A tryptophan on a β-strand, with an arginine and a lysine on a strand nearby, marks this site on the PDZ domain of bovine harmonin. The binder is an antibody Fv, numbered sequentially along each chain. All structures and effects on binding described here come from computer prediction, not from experiment.

Target: DVRLLRVKKEGALDLALEGGVDSPIGKVVVSAVYEGGAAERHGGIVKGDEIMAINGKIVTDYTLAEAEAALQKAWNQGDWIDLVV

Starting design: VH: EVQLVQSGAEVKKPGASVKVSCKASGYTFTDEEMSWVRQAPGQRLEWMGYIDPKSGGTKYNEKFTGRVTITRDTSASTAYMELSSLRSEDTAVYYCARRNLDYRENLPGVLDYWGQGTLVTVSS VL: DIQMTQSPSSLSASVGDRVTITCRASQDILNLLNWYQQKPGKAPKLLLYYASNLQSGVPSRFSGSGSGTDYTLTISSLQPEDFATYFCQQFFSTPFTFGGGTKVEIK

Here is the predicted structure of the unmutated complex.
């Protein structure tokens, strides 16, 4: 079940990732949604969700490091980030 | 009933600006993002940008960068789109459209209610 | 930008015909695709969203399918009020882009 989620930039994102194509998981997944952050306030992102795209860039074949860099780059630009999960 | 009522047709010369209004009723204006979409005669629809009426934050199609400004007046439940430095290829019908409010999806790109359209003609 | 290519650009059909319209995206859009109907002089009307979900008030003869880059709108039994132009639109990423449209005409 694929969803486009728009996370408004207020404070820190506070979203942790794990996995990546370079791991036994083989995909990029949410490992934690920390209290008080923008991801928690959105409410549509939960632990275990696969991250499929960040600001329209498909990340399903990314290593964890590449996905984390993409997320940080997206967070540093504009008023929102768009995640497909 | 949700209604989006737009301002009337405009005739402009190249180089001028146009500001189209879109008055919303039948829902809480600040709850839903508003997009602007245009359609030149015989051409496909073209998304121009949207505004979050609560914050005033915007996102624009980069094709229009520097020429389009989307604003709103929350007390009047009205969104505005201003296009500057008009050219003949800007002749089109301009629509406001509200995102689908189905709360579970949070889907800004799904447009379920549209204004009646505003014809802007740019001719010298 | 994600390009949306519709085919055919126009078709002629009779009342009762099964009509199929296709839309191809320049990249995987993960089912984040809508279909709209537009009659002359009117604003578009949302028919289907998220590739296959029927908008409230839209007749069940309209259906959508597809995944990845290839999507299909089907009208199972064409009615007189269905003669219009149909557009797909991706909402995977901004700018949200539309297909060129398919005009369905009476034969």

At the start, heavy-chain Y50, D52, N106 and P108 meet target R6, K8, H42 and W80. Light-chain L30, L32, Y50 and F92 cover a largely nonpolar stretch that includes target V2, L4, M52, I58 and V84. The starting design is the first running best.

## Design 1: heavy-chain 50

With Y to H at heavy-chain position 50, predicted affinity falls. The CDR-H2 tyrosine hydrogen-bonds to target R6 and lies against both R6 and W80. Histidine is shorter and may be unable to span the pair, but the variant has no reliable placement on the target to confirm this.

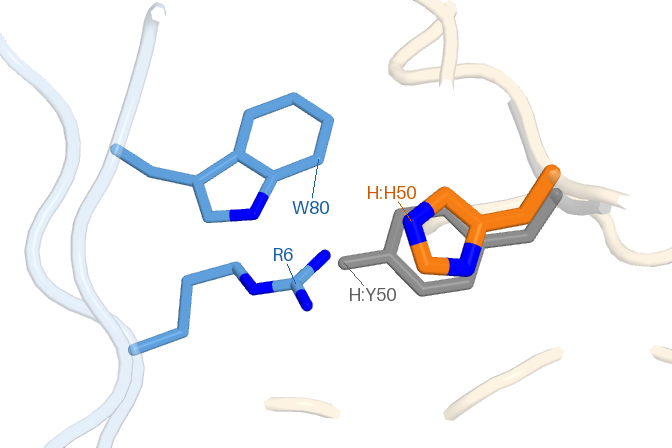
Heavy-chain Y to H at position 50 beside target R6 and W80, with the old side chain gray, the new one orange and target residues blue. Each close-up shows one of several predicted models, with close polar atoms joined by dashes; the text goes by what most predictions agree on, which may be fewer bonds.

## Design 2: heavy-chain 52, light-chain 30

Combining D to Q at heavy-chain position 52 with L to I at light-chain position 30 lowers predicted affinity. The aspartate forms a salt bridge with target K8, which neutral glutamine cannot keep. The leucine rests on target M52 and V84, where isoleucine would branch closer to the backbone. The pose is uncertain, and neither change can be singled out.

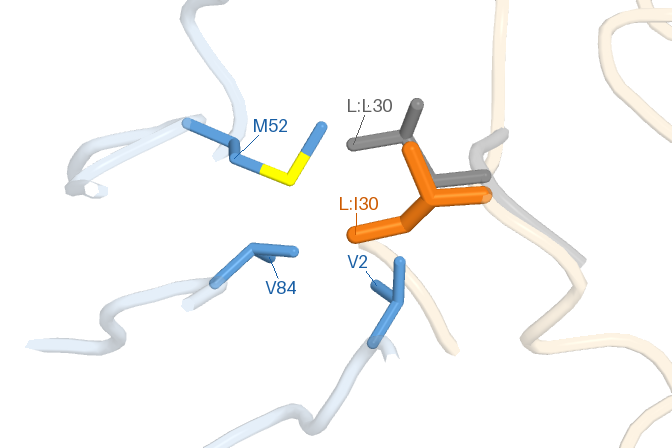
Light-chain L to I at position 30, overlaid on the earlier pose near target V2, M52 and V84.

## Design 3: heavy-chain 57, light-chain 92

This design carries G to M at heavy-chain position 57 and F to I at light-chain position 92, and it underperforms in silico. The glycine only grazes target D79 and W80, while the CDR-L3 phenylalanine covers A53, G56, I58 and V84. Added bulk at one site or altered shape at the other could be responsible; no dependable pose emerges.

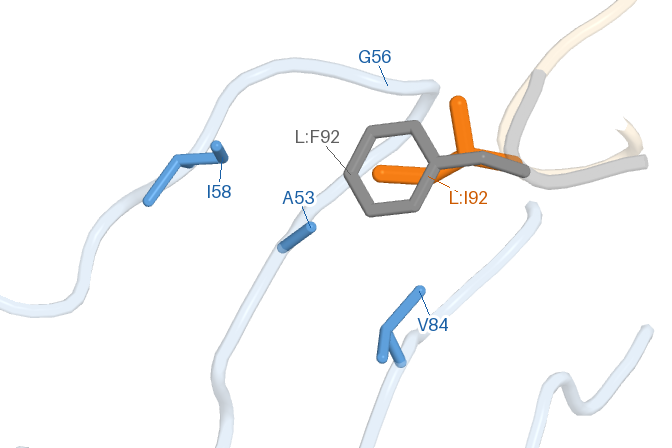
Light-chain F to I at position 92, with target A53, G56, I58 and V84.

## Design 4: heavy-chain 55, light-chain 30

Computed binding goes down with S to N at heavy-chain position 55 and L to T at light-chain position 30. The serine hardly reaches target K8. Threonine offers target M52 and V84 less nonpolar surface than leucine, a plausible cost, though the changes are paired and the placement is unresolved.

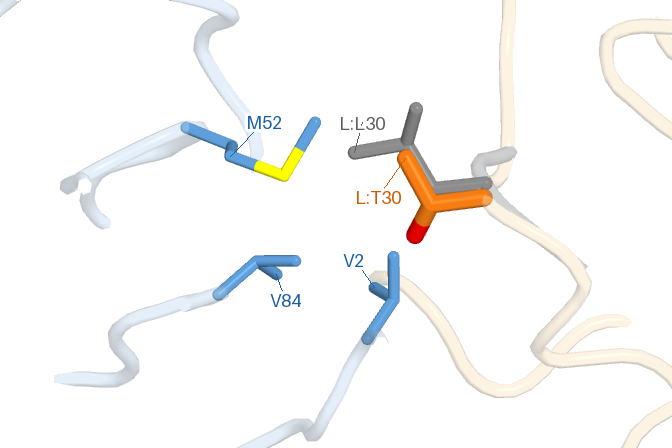
Light-chain L to T at position 30, set on the earlier pose by target V2, M52 and V84.

## Design 5: heavy-chain 108, light-chain 91

For P to Q at heavy-chain position 108 plus F to V at light-chain position 91, predicted affinity is lower. The CDR-H3 proline sits against target R6, and the phenylalanine brushes L4. Both rings give way to differently shaped side chains, and the prediction cannot place the resulting antibody with confidence.

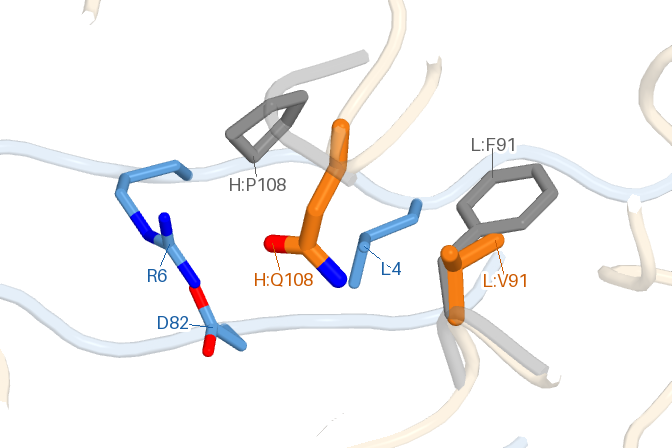
Heavy-chain P to Q at position 108 and light-chain F to V at position 91, on the earlier pose with target L4, R6 and D82.

## Design 6: light-chain 91

On its own, F to L at light-chain position 91 underperforms in silico. The phenylalanine's faint contact with target L4 does little to explain this, and the variant's pose is unclear. The ring may help support the neighboring loops, a role that neither leucine nor valine would necessarily fill.

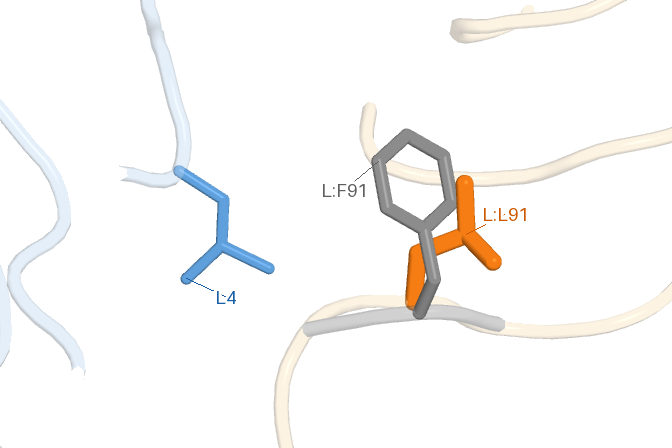
Light-chain F to L at position 91, overlaid on the earlier pose beside target L4.

## Design 7: heavy-chain 108, light-chain 28

After P to W at heavy-chain position 108 and D to L at light-chain position 28, predicted affinity falls. Tryptophan may be too bulky for proline's place against target R6. However, the CDR-L1 aspartate at the edge of target I58 also disappears, and there is no trustworthy pose to separate the effects.

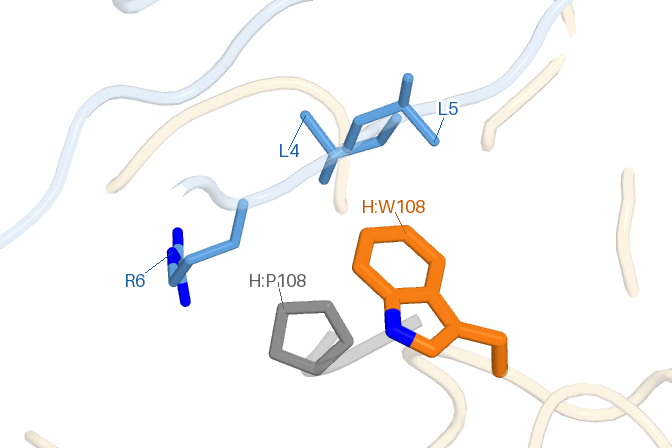
Heavy-chain P to W at position 108, on the earlier pose with target L4, L5 and R6.

## Design 8: heavy-chain 106

The single change N to F at heavy-chain position 106 sends computed binding down. This CDR-H3 asparagine hydrogen-bonds to the helical target residue H42. Phenylalanine has no polar group to do the same, which may explain the loss, although its own position remains uncertain.

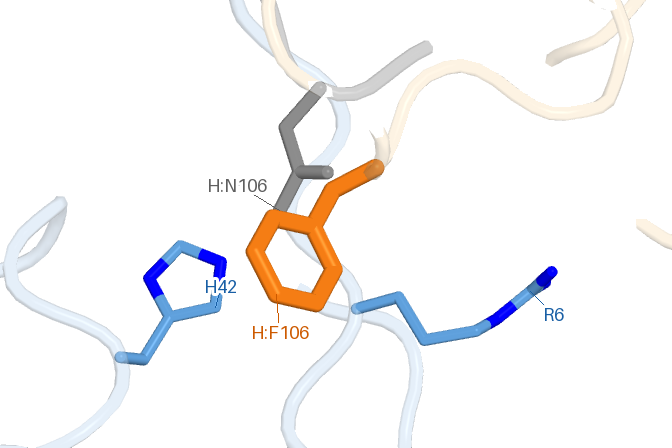
Heavy-chain N to F at position 106, placed on the earlier pose near target R6 and H42.

## Design 9: heavy-chain 104, light-chain 27

Predicted affinity is lower with R to E at heavy-chain position 104 and Q to F at light-chain position 27. Both original residues are peripheral, skimming target R3 and G56 respectively. Glutamate might seem a natural partner for R3, but no convincing pose results, and the old contacts leave the outcome unexplained.

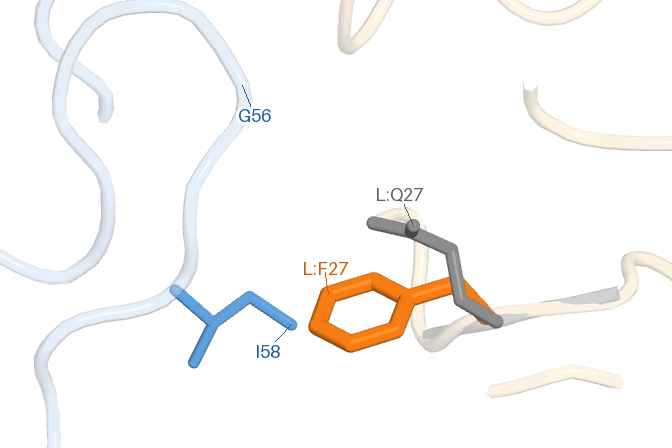
Light-chain Q to F at position 27, on the earlier pose next to target G56 and I58.

## Design 10: heavy-chain 58, light-chain 92

Pairing T to I at heavy-chain position 58 with F to D at light-chain position 92 lowers computed binding. The threonine is only just in reach of target D79 and W80. Aspartate would bring a charge onto the nonpolar patch around target I58 and V84. That is a likely penalty, though it is not isolated and the pose is doubtful.

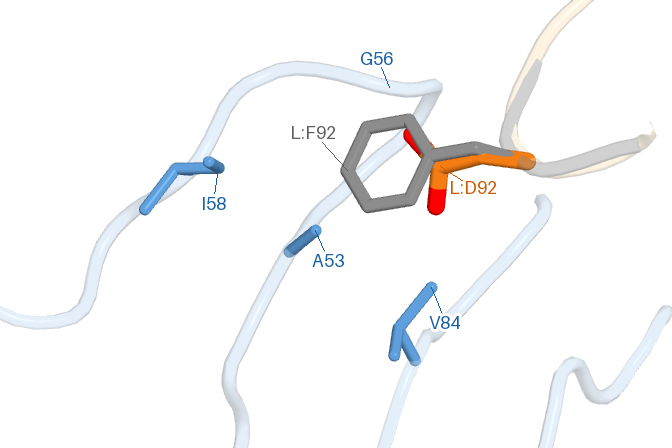
Light-chain F to D at position 92, overlaid on the earlier pose with target A53, G56, I58 and V84.

## Design 11: heavy-chain 59 and 106

Two heavy-chain changes, K to L at position 59 and N to Y at position 106, together underperform in silico. The lysine makes marginal contact with target W80. Tyrosine can hydrogen-bond, but its hydroxyl lies much farther out than the amide that meets target H42. As with phenylalanine, a ring may fit poorly here; the placement is too uncertain to tell.

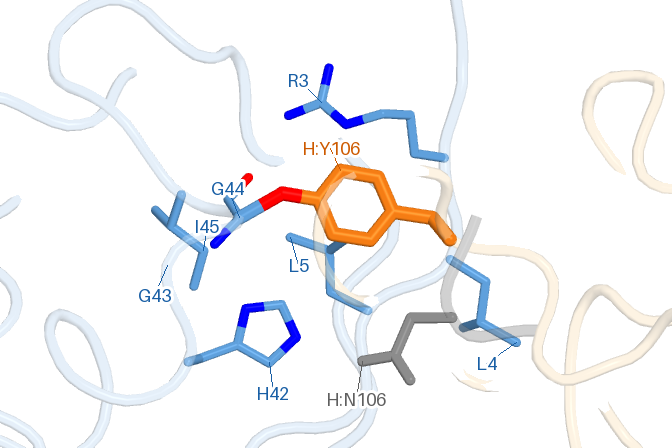
Heavy-chain N to Y at position 106, with target R3 to L5 and H42 to I45.

## Design 12: heavy-chain 55 and 57

With S to D at heavy-chain position 55 and G to Y at heavy-chain position 57, predicted affinity falls. The original residues lightly touch target K8, D79 and W80. Aspartate could pair with K8 and tyrosine with W80, yet no reliable pose shows either. Losing glycine may strain CDR-H2. The starting design remains the running best.

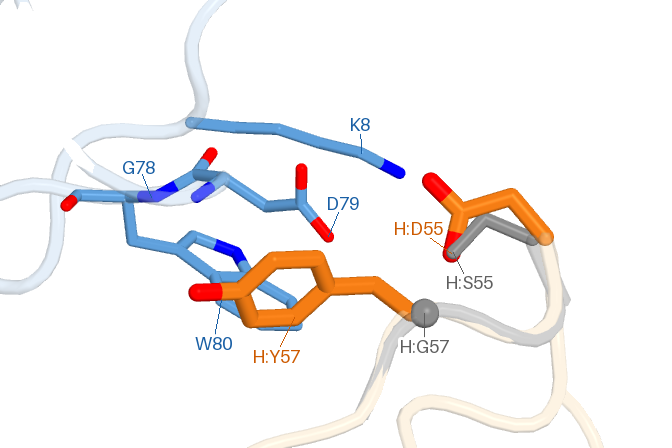
Heavy-chain G to Y at position 57 and S to D at position 55, on the earlier pose near target K8, D79 and W80.

## Design 13: heavy-chain 108

With P to M at heavy-chain position 108, predicted affinity is far higher. Proline meets only target R6, whereas methionine reaches both L4 and R6. The pose shifts: heavy-chain Y103 gains contact with target L5 and G44, light-chain L30 reaches I58, and heavy-chain Y50 no longer rests on R6.

The gain belongs to this one change. It may reflect both methionine's flexible reach and a loop freed from proline's constraint, though the earlier glutamine and tryptophan designs show that removing proline is no guarantee. This becomes the running best.

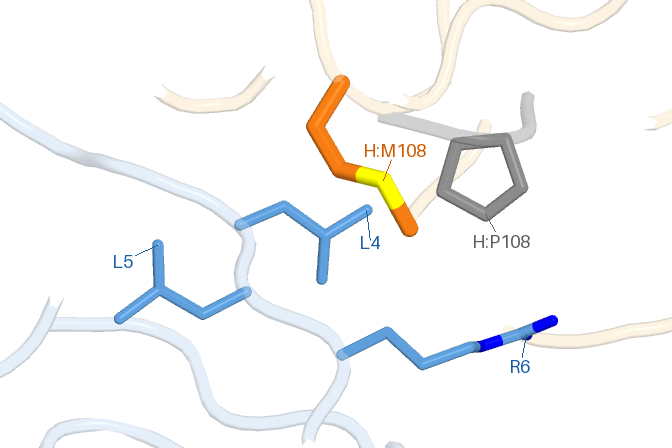
Heavy-chain P to M at position 108 beside target L4, L5 and R6, with the old binder laid onto the new pose.

## Design 14: heavy-chain 103 and 108

Computed binding goes far down with Y to T at heavy-chain position 103 and M to D at heavy-chain position 108. The tyrosine covers target L5, H42, G43 and G44 and hydrogen-bonds to the H42 backbone, while methionine lies on L4 and R6. The variant adopts a different pose, with threonine grazing target N55 and K57 and aspartate forming a salt bridge with K73. That bridge apparently cannot compensate for the two lost anchors, and the methionine design stays the running best.

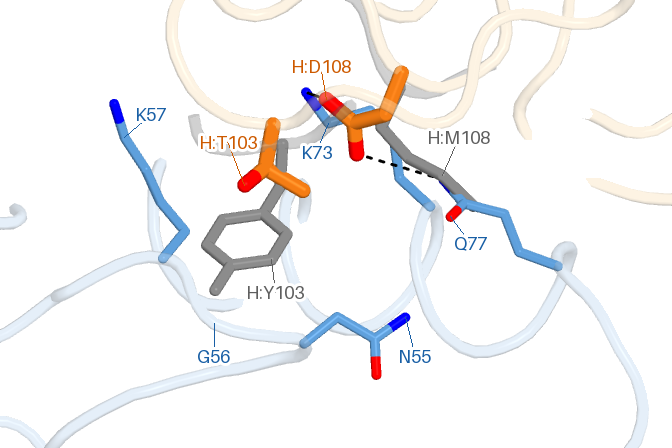
Heavy-chain Y to T at position 103 and M to D at position 108 near target N55, K57 and K73, with the old binder laid onto the new pose.

## Design 15: heavy-chain 52, light-chain 92

When D to Q at heavy-chain position 52 joins F to L at light-chain position 92, predicted affinity rises. Glutamine gives up the salt bridge with target K8 and settles against W80. Leucine keeps phenylalanine's contacts with target G56 and I58 but lets go of A53. Light-chain L32 moves from target L4 to V84, light-chain S93 reaches G56, and heavy-chain Y103 leaves L5.

The same glutamine appears in design 2, with another partner change and background, so its own contribution is unknown. The K8 bridge does seem dispensable here. Both changes enter the running best.

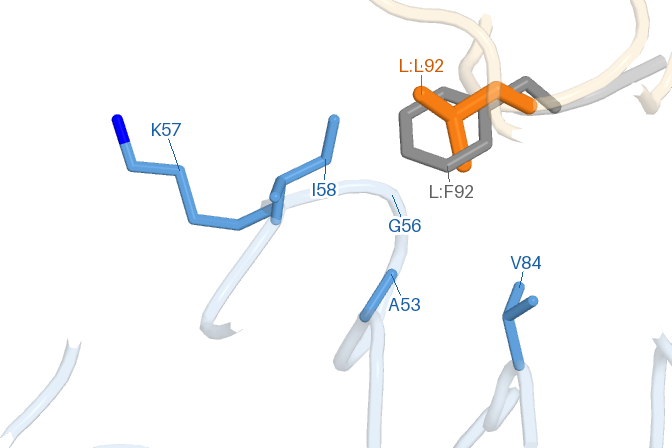
Light-chain F to L at position 92, with target A53, G56, K57, I58 and V84.

## Design 16: heavy-chain 108, light-chain 95

The design with M to S at heavy-chain position 108 and P to L at light-chain position 95 outperforms the running best in silico. Methionine, by now lying on target L4, L5 and R6, gives way to a serine that hydrogen-bonds to the L4 backbone. Light-chain L32 regains target L4, light-chain Y50 gains contact with V2 and R3, and light-chain S93 leaves G56.

A small polar residue may let the antibody sit closer to the strand. Neither residue at light-chain position 95 steadily touches the target, but the change could reshape CDR-L3, so credit cannot be divided. Both are carried forward.

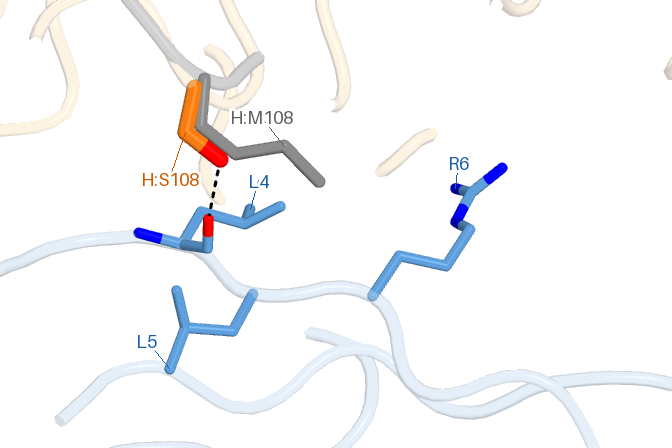
Heavy-chain M to S at position 108, beside target L4, L5 and R6.

## Design 17: light-chain 50

Y to D at light-chain position 50 leaves predicted affinity far lower. The CDR-L2 tyrosine lies across target V2 and R3 and hydrogen-bonds to the L4 backbone. Aspartate lacks both its broad surface and its reach, which probably explains why the variant has no well-defined pose. The running best is unchanged.

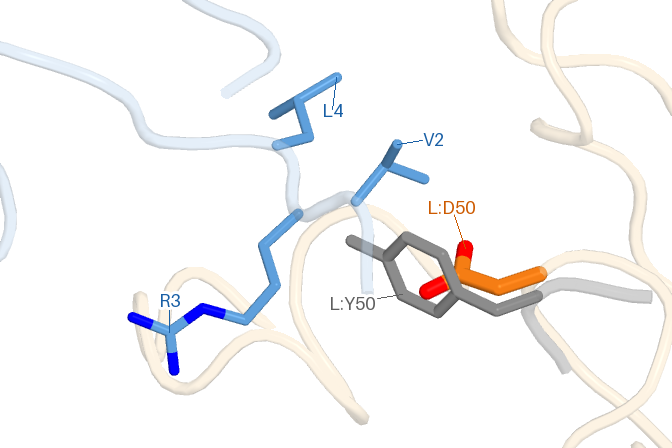
Light-chain Y to D at position 50, on the earlier pose with target V2, R3 and L4.

## Design 18: heavy-chain 99, light-chain 50

With R to Y at heavy-chain position 99 and Y to E at light-chain position 50, predicted affinity falls sharply. Removing the arginine relieves a close approach of like charges at target R6, but its replacement only brushes L4 and R6. Glutamate loses the light-chain tyrosine's contacts and sits near the similarly acidic target D1. Heavy-chain Y103 regains target L5, while light-chain L32 loses L4. Given design 17, losing light-chain Y50 is the likelier cause, and the running best stands.

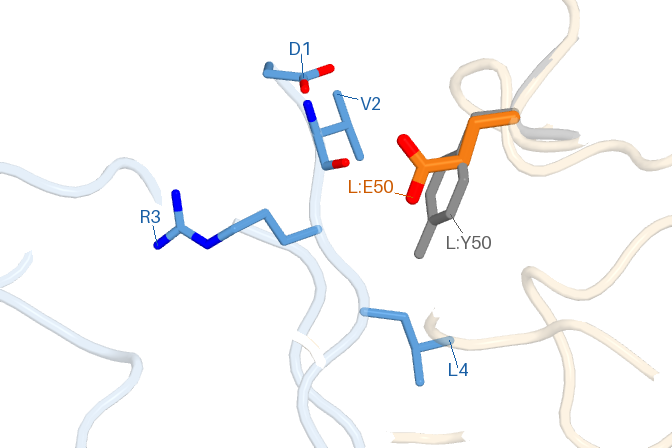
Light-chain Y to E at position 50, with target D1, V2, R3 and L4.

## What the target wants

The overall best is design 16, with a confidently modelled interface and far higher predicted affinity than the start. It carries heavy-chain Q52 and S108 and light-chain L92 and L95.

Final design: VH: EVQLVQSGAEVKKPGASVKVSCKASGYTFTDEEMSWVRQAPGQRLEWMGYIQPKSGGTKYNEKFTGRVTITRDTSASTAYMELSSLRSEDTAVYYCARRNLDYRENLSGVLDYWGQGTLVTVSS VL: DIQMTQSPSSLSASVGDRVTITCRASQDILNLLNWYQQKPGKAPKLLLYYASNLQSGVPSRFSGSGSGTDYTLTISSLQPEDFATYFCQQFLSTLFTFGGGTKVEIK

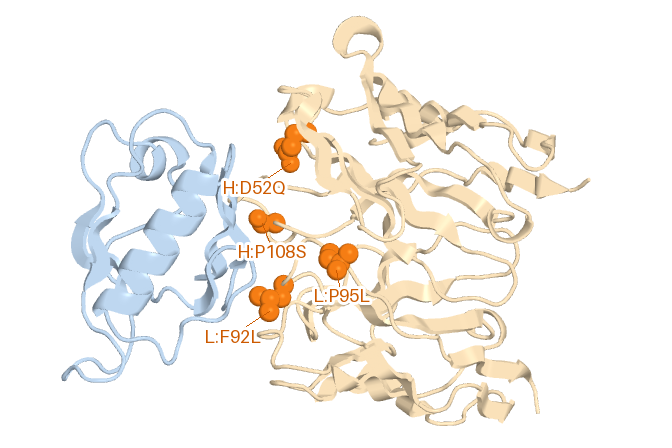
The final complex, with the target pale blue, the binder pale orange and side chains that differ from the start as orange spheres.

The predictions favor a binder that grips the target strand from V2 to R6. Light-chain position 50 suits a tyrosine, which covers V2 and R3 and bonds to the L4 backbone. Heavy-chain position 108 accommodates methionine for nonpolar contact or, alongside light-chain L95, serine for another backbone bond. Target R6 pairs with heavy-chain E33 and rests against heavy-chain L101, although heavy-chain R99 remains close by.

Around that strand, the predictions favor aromatic and aliphatic cover. Heavy-chain Y50 lies on target W80, and heavy-chain Y103 on H42 to G44. Light-chain F91 meets L4, while light-chain leucines 30, 32 and 92 share L4, M52, G56, I58 and V84.

They argue most clearly against an acid at light-chain position 50 and, in the starting background, against histidine at heavy-chain 50, leucine at light-chain 91 and phenylalanine at heavy-chain 106. Paired changes also suggest avoiding acids at heavy-chain 108 and light-chain 92, and side chains in place of heavy-chain G57. Overall, fitted nonpolar surfaces and backbone hydrogen bonds appear to count for more than salt bridges to the surrounding lysines.